Swapping residues in a nanobody against acetyl-CoA carboxylase

The target is acetyl-CoA carboxylase from Lactobacillaceae: MNKDVKIILERIQEHFKRVPNTIYKINVVDDRFDKCYNFFIYIEKRGKRPHSIPLRTIKNYDIDYLKEVISGIKEHYQLTFTYTGFTE

The starting binder is a nanobody: QVQLQESGGGLVQPGGSLRLSCAASGFTVDDYFMSWVRQAPGEGREWVSAINPGSDRTYYADSVKGRFTIARDNVKNTLYLLMDSLKSDDTAVYYCAREETSEVIGGSTIIWGQGTQVTVSS

Folding the sequences together gives this model.
């Protein structure tokens, strides 16, 4: 298993508790500042403001590698993925 | 109607400080990835700083780390850029930007403010 995928899956398990009335999503940010990809778990409990918790930063700034990591996570979780900062 | 209005620019001496403000209307700033971008005369746009929605995670270009601070005031629905230790290289028009989150890679859009001029000169 890819090291980045393994770590992200472990961090998702820590936070994805499947609590009722709670929305969970994975947000991936293209960090054009540090040339990396940041993964967050987005959590929105009913009646509360949503928040995001950092999962991992991928320093390999290659879109094909990123897609490979995303695919690996999707093999274990059927979570909605959202993307921020991808200009191309 | 979504709008972004920057203010707080001006003429300042090297080593000085400014606080830029970006008043937002039509949306809640805490719900979006918000950023500051600058453009010096005759140059392309340079991303300066950003802040994540619903978290305190902040981002800074190497050229401004340690000197600039991005902040959000959810009561006033306003984004700030606190600029310290200003240098002549910081002279630019500074824009506030709202970045849209997408379910497709590359599907994001950006809403720009009109910009505020910062001039650092002795």
């Amino acid at each position: 298993m890819n090291k980045d995928v393994k770590i992200i899956l472990e961090r998702i398990q820590e936070h994805f508790k499947r609590v009722p009335n709670t929305i969970y999503k994975i947000n991936v940010v293209d960090d054009r500042f540090d040339k990396c990809y940041n993964f967050f778990i987005y959590i929105e409990k009913r009646g509360k403001r949503p928040h995001s918790i950092p999962l991992r930063t991928i320093k390999n700034y290659d879109i094909d590698y990123l897609k490979e990591v995303i695919s690996g996570i999707k093999e274990h979780y059927q979570l909605t993925f959202t993307y921020t900062g991808f200009t191309e | 109607q979504v709008q972004l209005q920057e203010s707080g620019g001006g003429l300042v001496q090297p080593g000085g400080s400014l606080r830029l403000s970006c008043a937002a209307s039509g949306f809640t700033v805490d719900d979006y990835f918000m950023s500051w971008v600058r453009q010096a005369p005759g140059e392309g746009r340079e991303w300066v700083s950003a802040i994540n929605p619903g978290s305190d995670r902040t981002y800074y270009a190497d050229s401004v780390k340690g000197r600039f601070t991005i902040a959000r005031d959810n009561v006033k629905n306003t984004l700030y850029l606190l600029m310290d230790s200003l240098k002549s290289d910081d002279t630019a028009v500074y824009y506030c930007a709202r970045e849209e989150t997408s379910e497709v890679i590359g599907g994001s859009t950006i809403i720009w403010g009109q910009g505020t001029q910062v001039t650092v000169s002795s």

All structures and binding effects here are predicted from computer models, not measured.

The first design combines G54F and Y59K, numbered sequentially along the chain. In the binder's CDR2, Gly54 grazes target Pro50, His51 and Ser52, while Tyr59 rests on target Asp31 and Phe33. The predicted call is better binding. Phe54 lies against target Tyr42 and Pro50, and Lys59 forms salt bridges with target Asp31 and Asp34, although binder Lys65 loses its bridge to Asp34. Either swap could explain the gain. Both enter the template, the best design so far, on which the next is built.

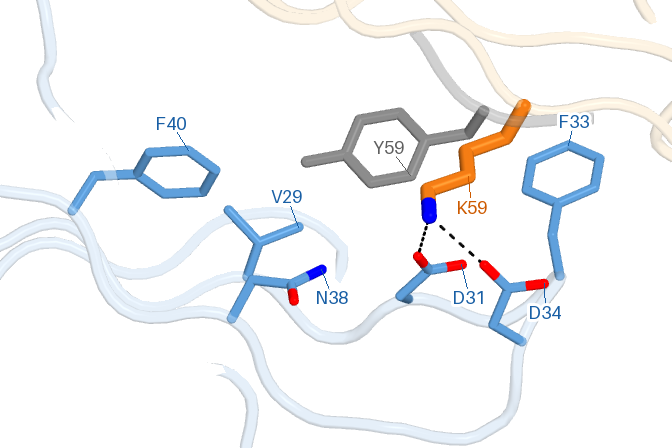
Y59K near target Asp31, Phe33 and Asp34, with the old side chain gray, the new one orange and target residues blue. Here and below, any dashes link polar atoms that lie close in one sampled model; the text counts only contacts that most of the models share.

Next comes F33P in CDR1, where the binder's own Phe33 contacts target Val29 and Thr84. With this swap in place, the binder is predicted to hold the target more loosely. No reliable pose emerges, so contacts cannot explain the loss, though proline may distort the backbone. The template stays.

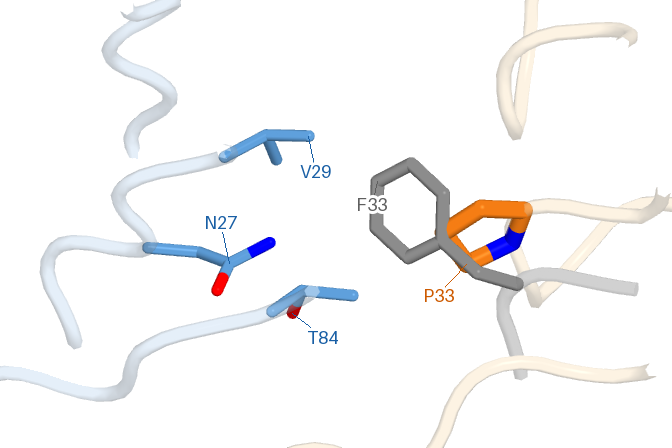
F33P beside target Asn27, Val29 and Thr84.

F33Q replaces the same ring, on target Val29 and Thr84, with glutamine. Of template and variant, the better predicted binder is the variant. Gln33 keeps only the Thr84 contact. A flexible polar side chain may suit that threonine without constraining the backbone as proline would. The swap is kept.

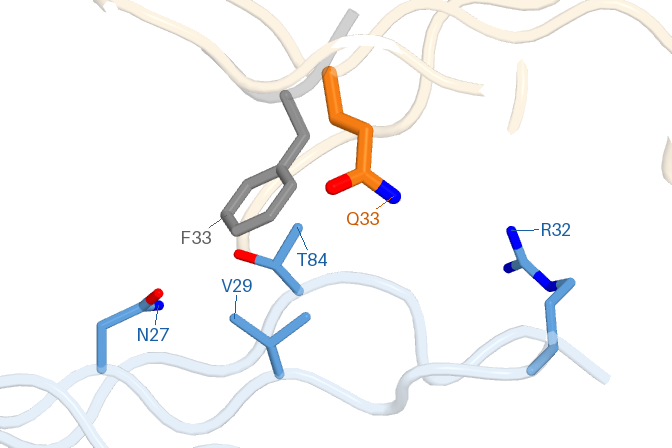
F33Q with target Val29, Arg32 and Thr84.

S102W alters a CDR3 serine whose backbone hydrogen-bonds to that of target Tyr83. Against the target, this form is predicted to perform far worse than the template, and is dropped. The binder cannot be placed with confidence, so crowding of the paired backbones by tryptophan is only a guess.

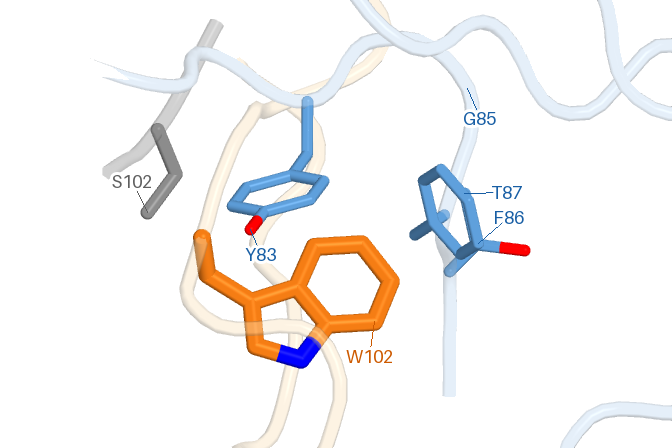
S102W near target Tyr83, Gly85 and Phe86.

G107S adds a side chain to a CDR3 glycine with no lasting target contact. The computed verdict is an improvement. Ser107 meets target Glu88; elsewhere, binder Lys65 regains target Asp34 and Lys59 loses its bridge to target Asp31. The added contact or a less floppy loop may be responsible. Ser107 joins the template.

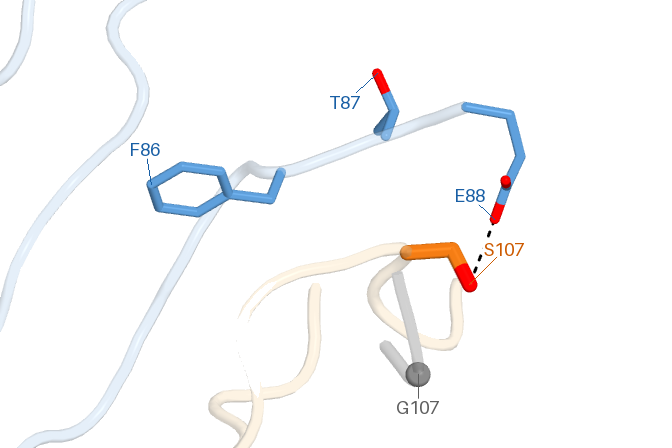
G107S near target Phe86, Thr87 and Glu88, with the old binder laid onto the new pose.

E103N removes the charge from binder Glu103, which skims target residues Thr80 to Tyr83. Once the swap is made, the binder is expected to bind about as before. Asn103 is similarly peripheral, suggesting that the charge matters little. Binder Lys59 gains bridges to target Asp31 and Asp34 without evident benefit, and the template keeps Glu103.

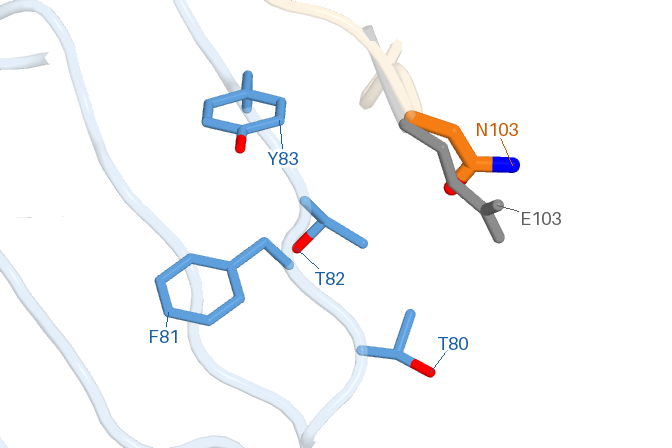
E103N alongside target Thr80, Phe81, Thr82 and Tyr83.

Another design pairs E100Y with I105M in CDR3. Glu100 brushes target Tyr83 and Thr84, while Ile105 nestles among target Lys67, Tyr83 and Phe86. Between template and variant, the prediction favors the template by far, so neither swap is kept. There is no trustworthy pose to inspect, and the loss cannot be assigned to either swap.

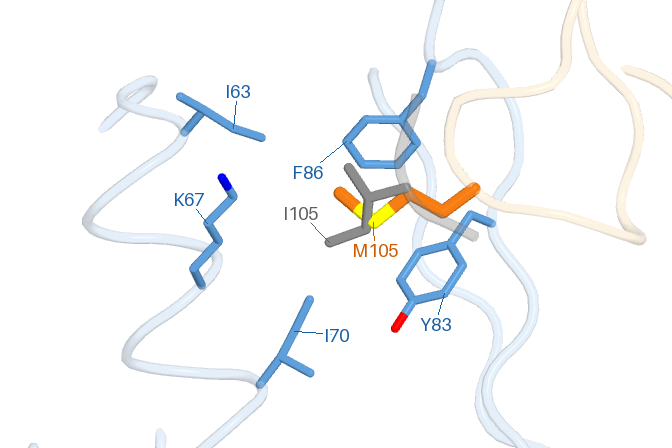
I105M among target Ile63, Lys67, Ile70, Tyr83 and Phe86.

T101L replaces binder Thr101, which sits against target Thr82 and hydrogen-bonds to Thr84. The leucine form performs worse than the template in the prediction. Leu101 makes only glancing contact with this strand and has no hydroxyl to offer, so the lost hydrogen bond and poorer fit are likely causes. Thr101 stays.

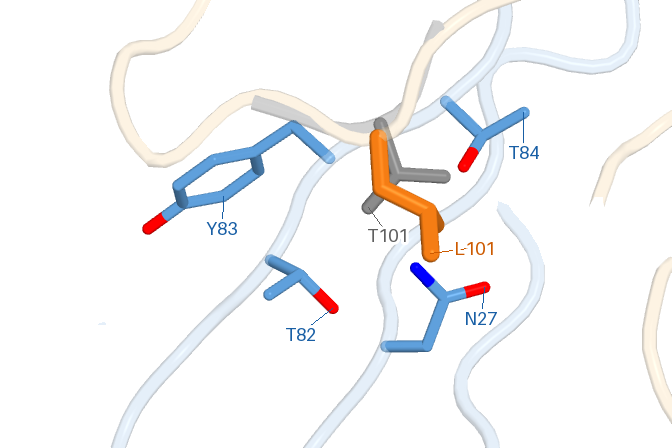
T101L facing target Asn27, Thr82, Tyr83 and Thr84.

V104W enlarges binder Val104, which only just reaches target Tyr83. The predicted call is much weaker binding. Trp104 touches Tyr83 just as lightly, so the contacts leave the result unexplained; perhaps the bulky ring disturbs the shape of CDR3. The swap is discarded.

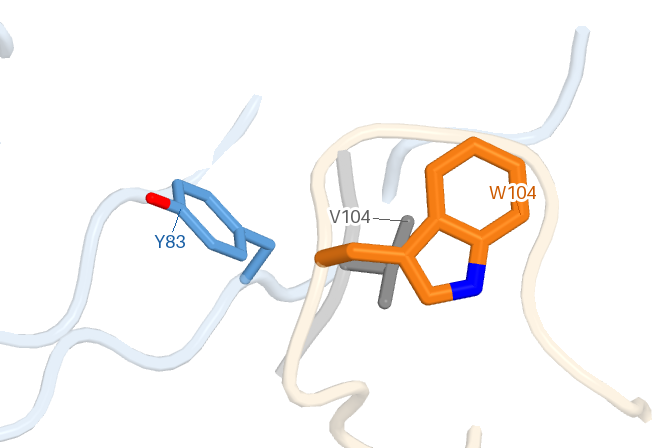
V104W next to target Tyr83.

E99Y changes binder Glu99, which forms a salt bridge with target Arg32. With tyrosine installed, the binder is predicted to bind far more loosely. Tyr99 merely grazes target Thr84 and Gly85, and binder Gln33, Trp47 and Arg57 lose their packing on target Thr84, Arg32 and Phe40, respectively. The charge pair probably helps seat the wider interface, and the template retains it.

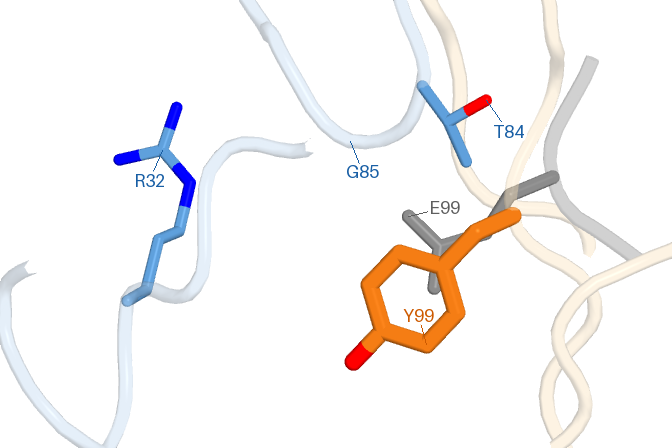
E99Y with target Arg32, Thr84 and Gly85.

F54G and S107G together restore the binder's original glycines. In the template, Phe54 covers target Tyr42, Pro50 and His51, and Ser107 touches target Glu88. Of the two designs, the template is much the better predicted binder, and it stands. Neither glycine holds a steady contact, and binder Arg57 slips off target Phe40. Lost packing and looser loops are plausible causes, though the share due to Phe54 is not isolated.

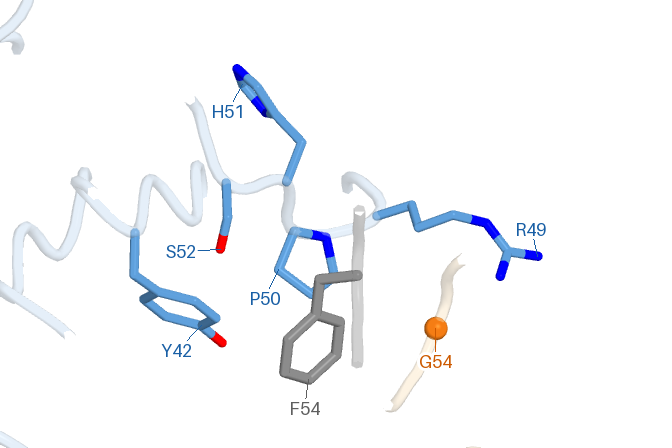
F54G beside target Tyr42, Pro50, His51 and Ser52.

S108G trims binder Ser108, which hydrogen-bonds to the backbone of target Phe86 through both its backbone and its side chain. In the model, this form performs on a par with the template. Gly108 loses those bonds and brushes target Thr87, while binder Glu103 settles on target Thr80. The bonds seem dispensable or compensated, and the template is unchanged.

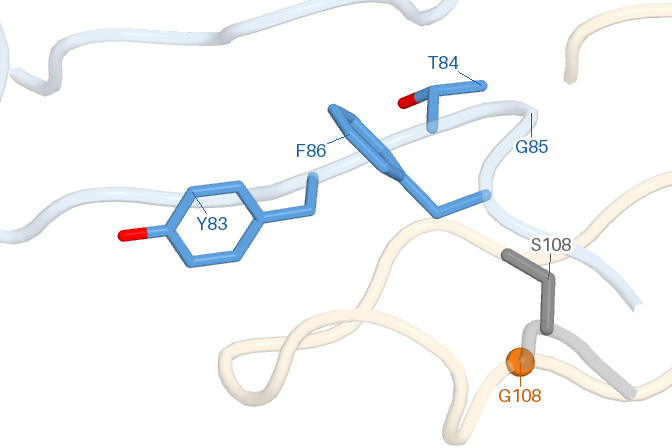
S108G near target Tyr83, Thr84, Gly85 and Phe86.

R57I exchanges a CDR2 arginine that leans on target Phe40. The computed call is tighter binding. Ile57 rests on the same ring, which a compact hydrophobic side chain probably suits better than a long charged one. Shifts elsewhere may also count: binder Lys59 bridges target Asp31 and Asp34, and Glu103 meets target Thr80, although Ile105 leaves target Lys67. This design becomes the template.

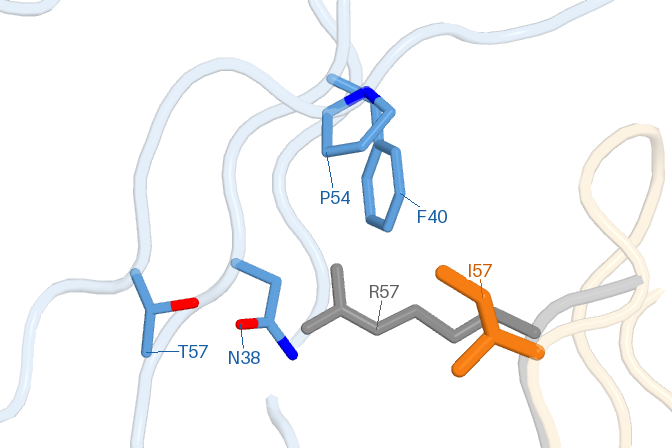
R57I with target Asn38, Phe40 and Pro54.

F54H is then combined with E99Y, altering the binder's ring on target Tyr42, Pro50 and His51 and its bridge to target Arg32. With both swaps, the binder is expected to bind far more weakly. His54 preserves the ring contacts and adds a backbone hydrogen bond to target Ser52, while Tyr99 lies on target Gly85 and Thr87. E99Y alone gives a large loss and could account for this one, leaving histidine's effect unknown. Neither is kept.

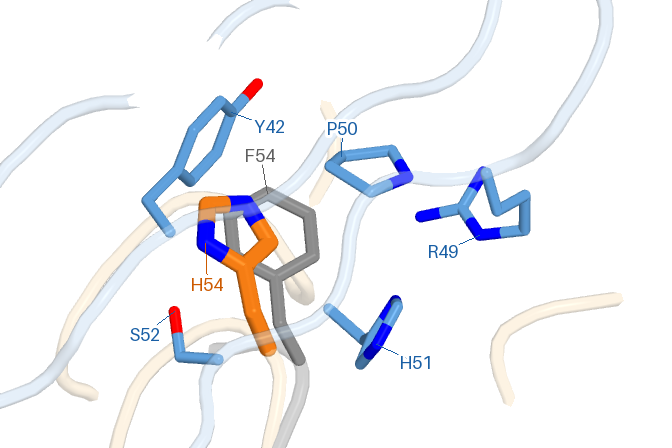
F54H beside target Tyr42, Pro50, His51 and Ser52.

N52I replaces binder Asn52, now in only faint contact with target Phe40. Of template and variant, the prediction prefers the variant. Ile52 joins Ile57 against Phe40, probably burying the ring more effectively than a polar amide can. The swap is carried forward.

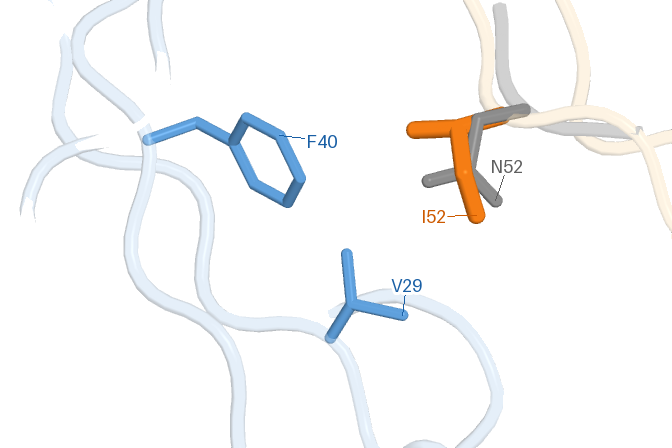
N52I near target Val29 and Phe40.

S108Q lengthens the binder serine that hydrogen-bonds to target Phe86. The glutamine form is predicted to perform about as well as the template. Gln108 keeps the backbone bond and trades the side-chain bond for packing against Phe86. As with glycine, the position appears tolerant, and Ser108 remains.

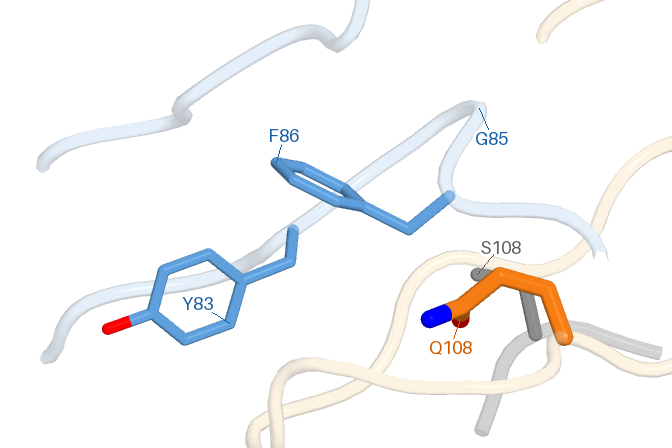
S108Q with target Tyr83, Gly85 and Phe86.

The best design overall carries F33Q, N52I, G54F, R57I, Y59K and G107S, and is predicted to bind far better than the starting nanobody, with a confidently modelled interface.

Its sequence is: QVQLQESGGGLVQPGGSLRLSCAASGFTVDDYQMSWVRQAPGEGREWVSAIIPFSDITKYADSVKGRFTIARDNVKNTLYLLMDSLKSDDTAVYYCAREETSEVIGSSTIIWGQGTQVTVSS

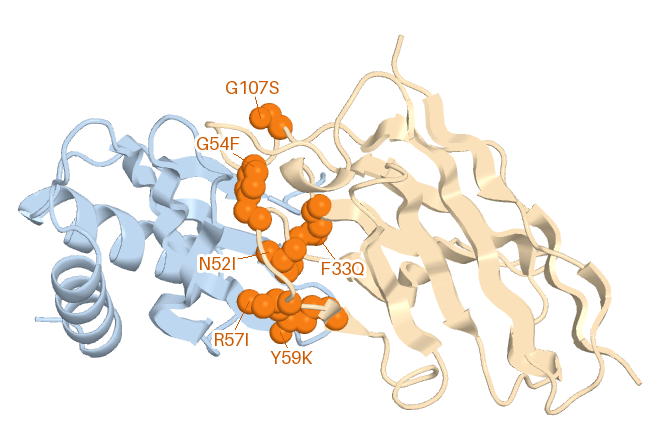
The final complex, with the target pale blue, the binder pale orange and side chains that differ from the start as orange spheres.

Against this target, the predictions favor hydrophobic side chains in the binder's CDR2: isoleucines at 52 and 57 on target Phe40, and probably a ring at 54 on target Tyr42, Pro50 and His51. They also favor complementary charges, above all binder Glu99 opposite target Arg32. Binder Lys59 and Lys65 face the target's acidic patch at Asp31 and Asp34, though Lys59, like Phe54, is never tested alone.

Near the target stretch from Thr82 to Glu88, the predictions favor modest polar residues on the binder: Gln33, Thr101, Ser102 and Ser107, although the Ser107 contact does not persist in the final model. Binder Ile105 supplies packing against target Tyr83 and Phe86, while binder positions 103 and 108 tolerate the swaps tried. The binder changes to avoid are proline at 33, tyrosine at 99, leucine at 101, tryptophan at 102 or 104, and the pairing of Tyr100 with Met105.